# Nanobody variants against an archaeal DUF5655 protein

The target was a DUF5655 domain-containing protein from Archaea.

Target sequence: MKNPGHLFLWARLAEIVRDGSAGLPVTVDEPGDLRIETGAGRPFASVRIQLHHVGVYLLPLYYYPYILPSSLESKKSGAATLRFTNEEDAMIGELGTLIERCLSTIGNY

Starting nanobody, numbered sequentially along the chain: QLQLVESGGGLVQAGGSMRLSCAASRNFKISEGGWHRQAPGKQRELVAKILLEFTYYADSVKGRFTISRDNTKNTVYLQMNSLKVEDTAVYYCAASTIYSNNWYWGQGTQVTVSS

A model of the two together, with the target as the first chain:
Amino acid sequence: MKNPGHLFLWARLAEIVRDGSAGLPVTVDEPGDLRIETGAGRPFASVRIQLHHVGVYLLPLYYYPYILPSSLESKKSGAATLRFTNEEDAMIGELGTLIERCLSTIGNY
Amino acid sequence: QLQLVESGGGLVQAGGSMRLSCAASRNFKISEGGWHRQAPGKQRELVAKILLEFTYYADSVKGRFTISRDNTKNTVYLQMNSLKVEDTAVYYCAASTIYSNNWYWGQGTQVTVSS
């Protein structure tokens, strides 16, 4: 039996990011690829299926690394990306807090 | 605090159809919904799940069962067609909300398929 875990995992993460960043321009919205910009046209967030994970890219996290909740530190890959591999990951819900913090920064860069 | 109530189970002849419903409490947005079943002496197994427009079906029910949702009623449905005796089980609704990884379960509803 095949489990479409990447697609459902992506959909969960995309729901959180889309809900938390309501009001910002969505520039790509297709299965496996969500991309959101600020009103000024700068990258804000993306949720993309990769070969072995779903990546959540957040440009605000690059500029303000201290906004990352400690519960999500183990998901960080590089300066601005979180990696998720399991739709049942207990830390997925913490992403909502991070998106709220990211929104508070967009006037500063 | 999310509460799920299943309905629609009962007795049906093989080859028949039945529709299960799972209603969630009004103040909760369902993110992912699903149906599991447990036959006597067996482990509970995933039957179908739905998130946004994406659906998944166990191989044993593919083509016979259809999962759907009505967001205005906060309800998930399982349409079961071409029922077989092997489909006899207690069917459980399961759901999660957008920001929680907790899965909430209904009480279960018996489906009995007679030959």

Nothing here was measured at the bench: every structure and every effect on binding is a computed prediction.

Design 1. The starting nanobody, as the first incumbent, received F54W and Y56L in CDR2. F54 had rested against the target's L7, F8, W10, A11 and P31, and Y56 against its M1, P4 and F8. The pair was predicted to impair binding severely and was dropped. The nanobody could no longer be placed reliably on the target. Tryptophan may have been too bulky for this hydrophobic patch, or leucine a poor substitute for an aromatic ring.

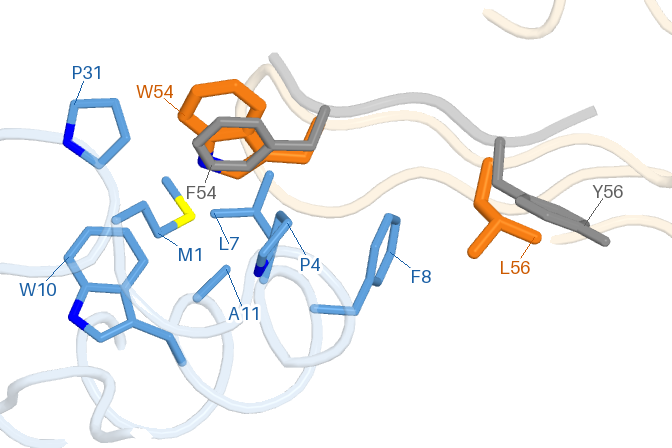
F54W and Y56L near target L7, F8 and W10, with old side chains in gray, new ones in orange and target residues in blue. In every panel, a dashed line is a polar contact in that particular model; a bond that most other predictions lack is treated as absent in the text.

Design 2. Y56V and A58W also changed CDR2. Y56 had touched target M1, P4 and F8, whereas A58 had no consistent partner. Predicted binding was impaired, so the starting sequence stayed. No dependable binding position emerged, though a short, branched valine would probably cover less of target F8 than tyrosine had. The bulk added at position 58 could also have contributed.

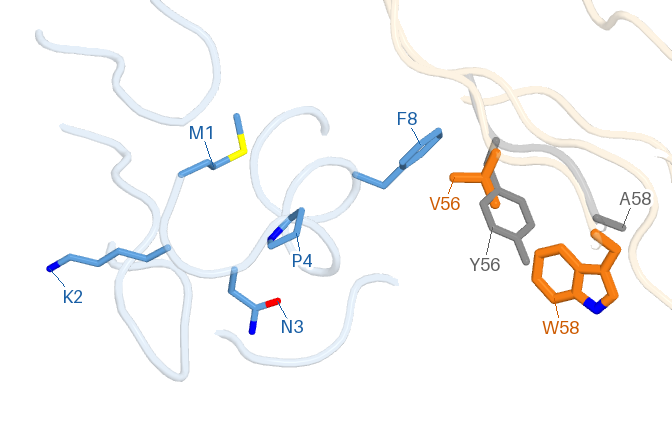
Y56V and A58W, shown with target M1, P4 and F8.

Design 3. Y56M replaced the same tyrosine beside target F8, while I98H replaced a CDR3 isoleucine lying against the helical target residues E15 and I16. Together they were predicted to impair binding greatly, and neither was kept. The arrangement of the complex was uncertain. Flexible methionine may not have matched the flat ring, and the more polar histidine may have suited target I16 poorly.

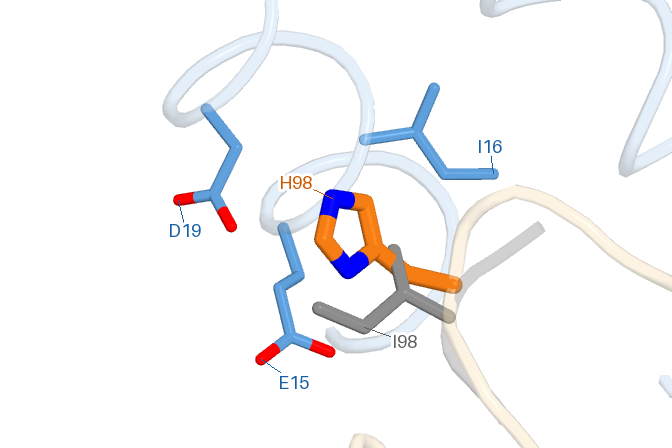
I98H beside target E15, I16 and D19.

Design 4. E32T in CDR1 came with N101V in CDR3. E32 had touched target F8, close to the similarly charged E87. N101 had hydrogen-bonded to target R12 and the backbone of A90, against which it also rested. Predicted binding was essentially unchanged, and the incumbent stayed. T32 only grazed target R12, V101 met target E88 and A90, and binder I98 gained a backbone hydrogen bond with R12. These contacts and the relief of charge repulsion may have offset the lost bonds.

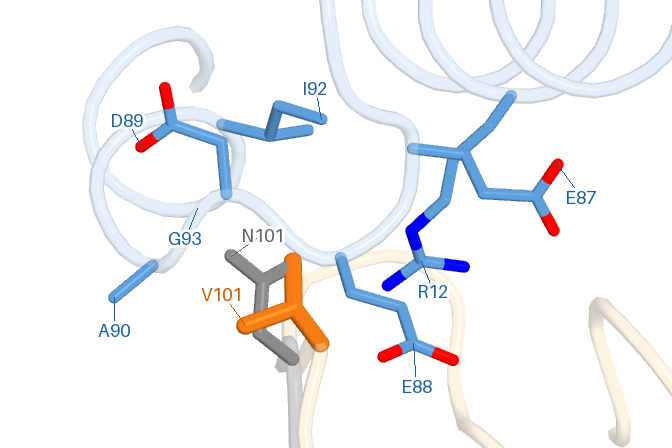
N101V among target R12, E88 and A90.

Design 5. S31K altered a CDR1 serine that had hydrogen-bonded to target E15, and L51V shortened a CDR2 leucine seated on target F8, A11 and R12. The prediction was for sharply impaired binding, and both were discarded. With no trustworthy placement, the cause remained open. Valine may have fallen short of the helix, or lysine may have been too long to fit, despite a charge complementary to E15.

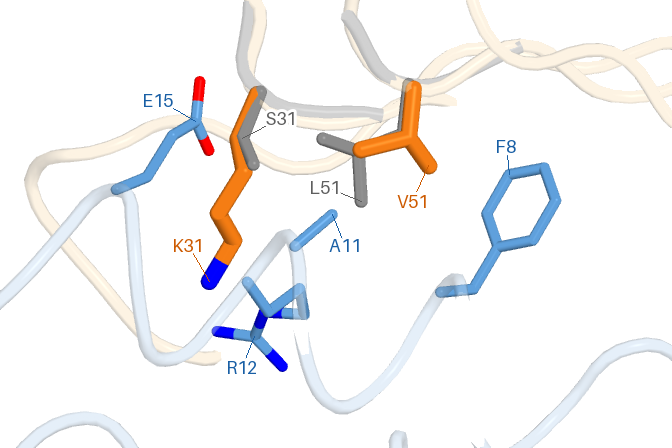
L51V and S31K laid onto the incumbent's pose, with target F8, A11, R12 and E15.

Design 6. L52R in CDR2 was paired with I98L in CDR3. L52 had only brushed target A11, E15 and R18, while I98 had leaned on target E15 and I16. This design was predicted to improve binding and became the incumbent. L98 kept both neighbors and also reached target D19, suggesting that leucine's shape fitted the helix better. R52 sat near target R18, a pairing of positive charges that did not explain the gain.

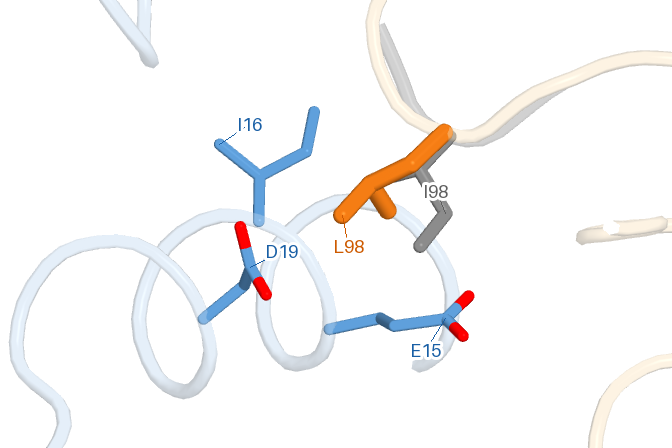
I98L against target E15, I16 and D19.

Design 7. S31G and S100F replaced two serines. In CDR1, S31 had hydrogen-bonded to target E15, and in CDR3, S100 had made a backbone hydrogen bond with target R12. Predicted binding improved, and both mutations were carried forward. G31 had no lasting contact, but F100 lay across target R12, E15 and I16. Binder E32 formed a salt bridge with R12 and was no longer close to target E87, while binder R52 settled against E15. The ring's coverage and the new charge pairing plausibly outweighed the costs: binder K49 now lay near the positive R12, L98 lost target I16, and N101 lost its bond to target A90.

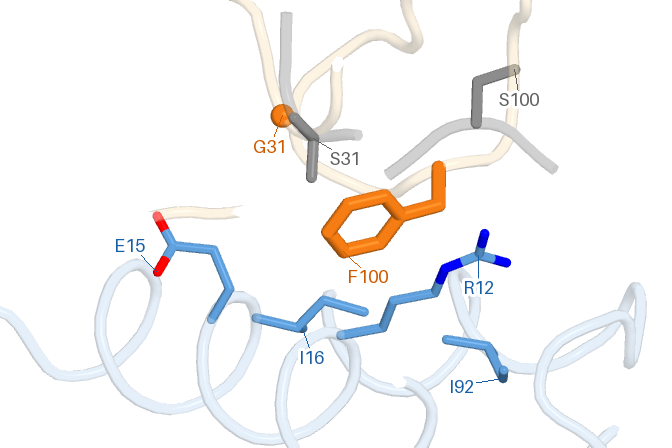
S100F and S31G with target R12, E15, I16 and I92.

Design 8. K29Y changed a CDR1 residue with no regular target contact, and Y99T a CDR3 tyrosine that had touched target I16, D19 and G96 and hydrogen-bonded to D19. The combination was predicted to impair binding heavily and was set aside. Y29 found no partner, T99 barely reached target G93, and binder F100 lost touch with target E15. Threonine was probably too small to span the helical surfaces that tyrosine had bridged.

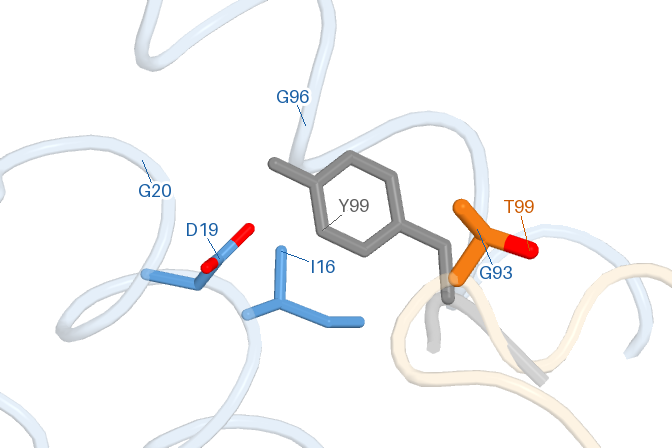
Y99T near target I16, D19, G93 and G96.

Design 9. R52M was combined with F100S. R52 had lain along target E15 and R18, forming a salt bridge with E15, and F100 had covered target R12, E15 and I16. Binding was impaired in the prediction, leaving the incumbent in place. M52 touched only E15, and S100 returned to its backbone hydrogen bond with R12. Binder L98 gained contacts with R12, but binder E32 lost its salt bridge there. Losing the ring, the charge pairs or both could account for the decline.

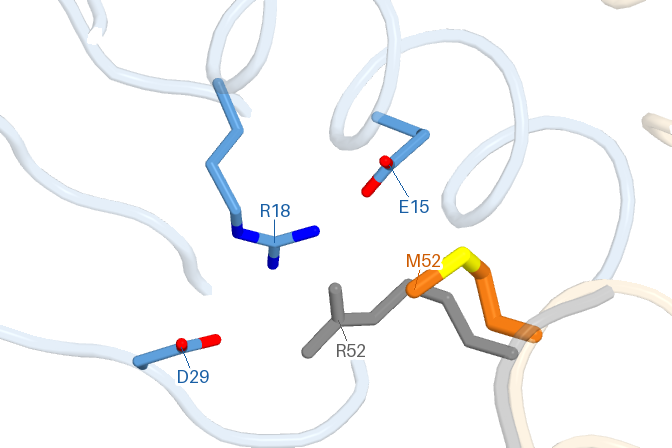
R52M alongside target E15, R18 and D29.

Design 10. G31S restored the CDR1 serine where glycine had made no stable contact, and F54Y added a hydroxyl to the ring on target L7, F8, W10, A11 and P31. The two were predicted to improve binding, making this the incumbent. S31 did not regain its hydrogen bond, and Y54 kept every neighbor but A11. In CDR3, L98 recovered target I16, Y99 exchanged target D19 for G93, and F100 lost target E15. This mix of gains and losses offered no clear explanation.

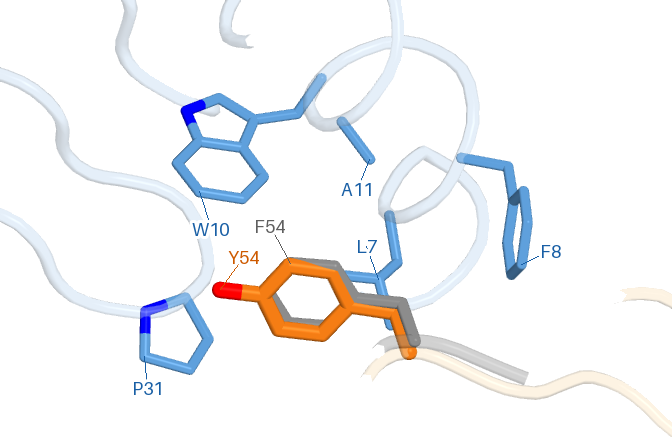
F54Y with target L7, F8, W10, A11 and P31.

Design 11. T55L changed a CDR2 threonine that had just skimmed target F8, and F100D replaced the ring resting on target R12 and I16. Modelled binding was strongly impaired, and the design was rejected. L55 hardly met F8 either. D100 made a backbone hydrogen bond with R12 but no salt bridge, and the bridge from binder E32 disappeared. This site appeared to favor a broad nonpolar surface over a negative charge, even beside an arginine.

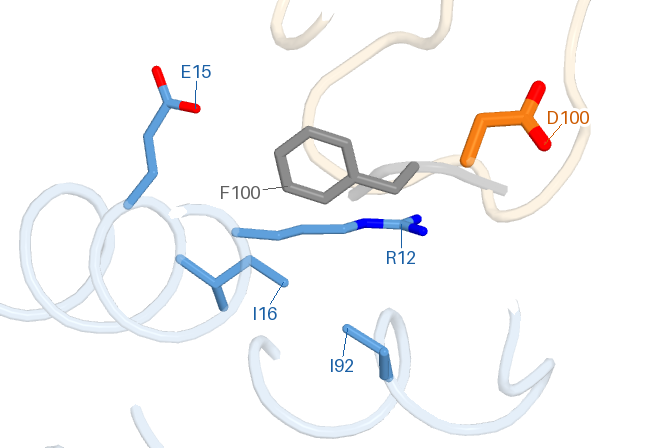
F100D next to target R12, E15, I16 and I92.

Design 12. Y54F removed the hydroxyl from the ring against target L7, F8, W10 and P31, while W103E replaced a CDR3 tryptophan in glancing contact with target R12. These mutations were predicted to impair binding and were not retained. F54 regained target A11, and E103 had no steady partner. The contacts explained little. A preference for tyrosine at 54 would agree with design 10, but W103 might also have supported the CDR3 loop.

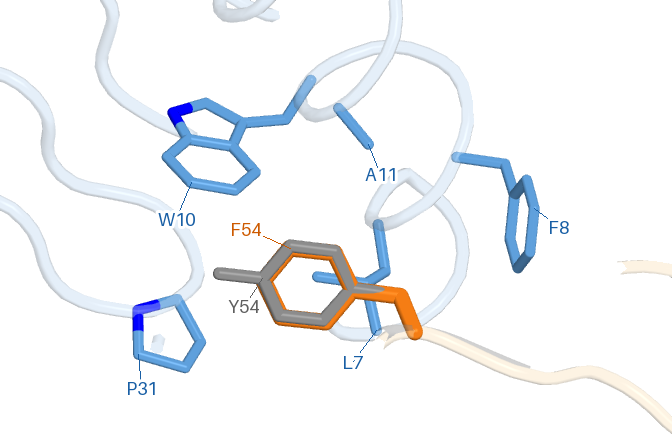
Y54F beside target L7, F8, W10, A11 and P31.

Design 13. I50P in CDR2 accompanied Y99F in CDR3. I50 had made only faint contact with target F8, and Y99 had sat against target I16, G93 and G96. Predicted binding was badly impaired, so the incumbent held. No convincing bound arrangement was found. Proline restricts the backbone and lacks an amide hydrogen, so it may have distorted CDR2, although a role for the lost tyrosine hydroxyl could not be excluded.

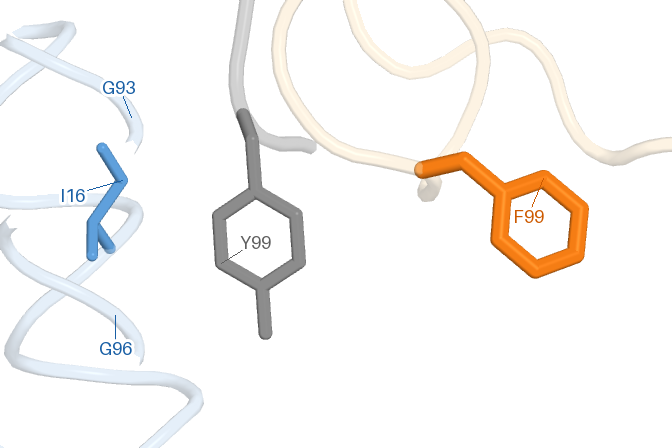
Y99F overlaid on the incumbent's pose, with target I16, G93 and G96.

Design 14. F100S and N102K both fell in CDR3, where F100 had pressed on target R12 and I16 and N102 had no persistent contact. The pair was predicted to impair binding by a wide margin and was dropped. S100 offered only a backbone hydrogen bond with R12, and K102 remained unengaged. Binder Y99 recovered its hydrogen bond to target D19, but binder E32 again lost its salt bridge. As in designs 9 and 11, the ring may have been needed both to cover the helix and to position R12.

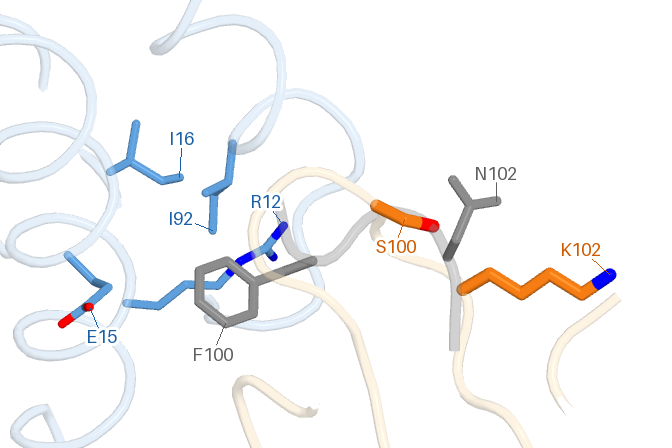
F100S and N102K, shown with target R12, E15 and I16.

Design 15. L51Y and Y54F were made together in CDR2. L51 had nestled among target F8, A11, R12 and E15, and Y54 had touched target L7, F8, W10 and P31. Computed binding was severely impaired, and neither mutation survived. The nanobody's position was unreliable. Because earlier incumbents had accommodated F54, crowding by tyrosine at 51 seemed the likelier main cause.

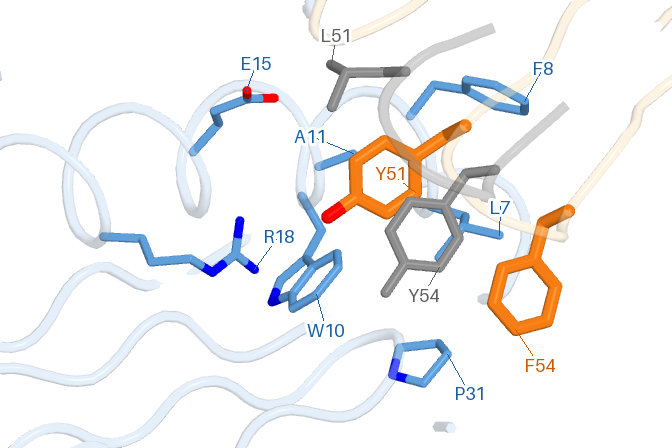
L51Y and Y54F near target F8, W10, A11 and E15.

Design 16. L98I and F100M kept both CDR3 positions hydrophobic. L98 had contacted target E15, I16 and D19, and F100 target R12 and I16. The design was predicted to impair binding greatly and did not displace the incumbent. I98 retained leucine's partners, whereas M100 touched only R12. Methionine may have lacked the breadth to cover I16 too, though isoleucine's different branching could have added to the loss.

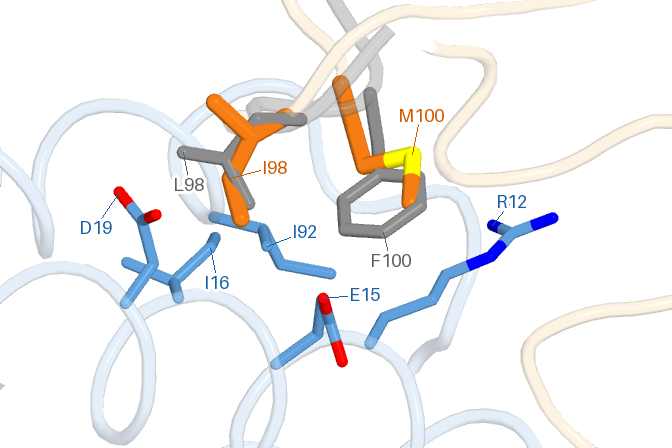
L98I and F100M against target R12, E15, I16 and D19.

Design 17. L51N and Y99S put polar side chains into CDR2 and CDR3. L51 had contacted target F8, A11, R12 and E15, and Y99 target I16, G93 and G96. Predicted binding was drastically impaired, and the incumbent stood. The complex had no well-defined arrangement, plausibly because both loops had given up hydrophobic surface at once.

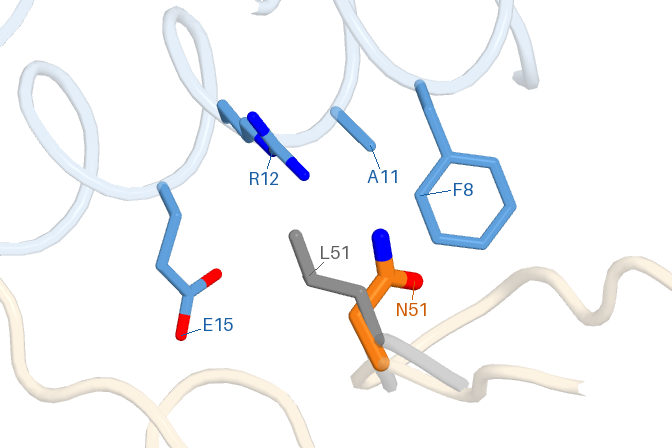
L51N superimposed on the incumbent's pose, with target F8, A11, R12 and E15.

The best overall was design 10, which differed from the start by L52R, F54Y, I98L and S100F. Together these were predicted to improve binding greatly, and the interface was modelled with confidence.

Final sequence: QLQLVESGGGLVQAGGSMRLSCAASRNFKISEGGWHRQAPGKQRELVAKILREYTYYADSVKGRFTISRDNTKNTVYLQMNSLKVEDTAVYYCAASTLYFNNWYWGQGTQVTVSS

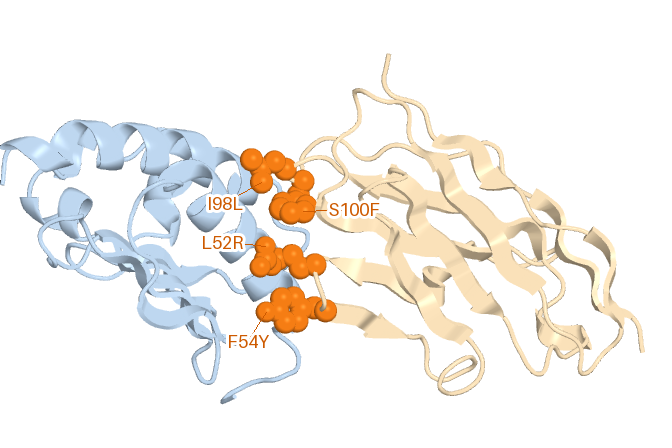
The whole final complex, with the target in pale blue, the binder in pale orange and the side chains that differ from the start as orange spheres.

The predictions favor a binder that covers the target's helical surface from L7 to D19 with closely fitting aromatic and aliphatic side chains. Since mutations always came in pairs, the preference at any one position is an inference. In CDR2, the favored set is leucine at 51 against target F8, A11, R12 and E15, tyrosine at 54 against target L7, F8, W10 and P31, and tyrosine at 56 on F8. Phenylalanine also fits at 54. In CDR3, it is leucine at 98, tyrosine at 99 and phenylalanine at 100, all gathered around target I16, with F100 also covering R12. Salt bridges complete the interface, joining binder E32 to target R12, binder K49 to target E87, and binder R52 to target E15.

The predictions disfavor designs with a smaller, bulkier or polar residue at binder position 51, or without a ring at 56, 99 or 100. Tryptophan at 54, proline at 50 and histidine at 98 each appeared in only one design, but also warrant caution. Hydrophobicity alone does not seem sufficient: the favored designs keep leucine where its shape fits the helix and flat rings where there is a broad surface to cover.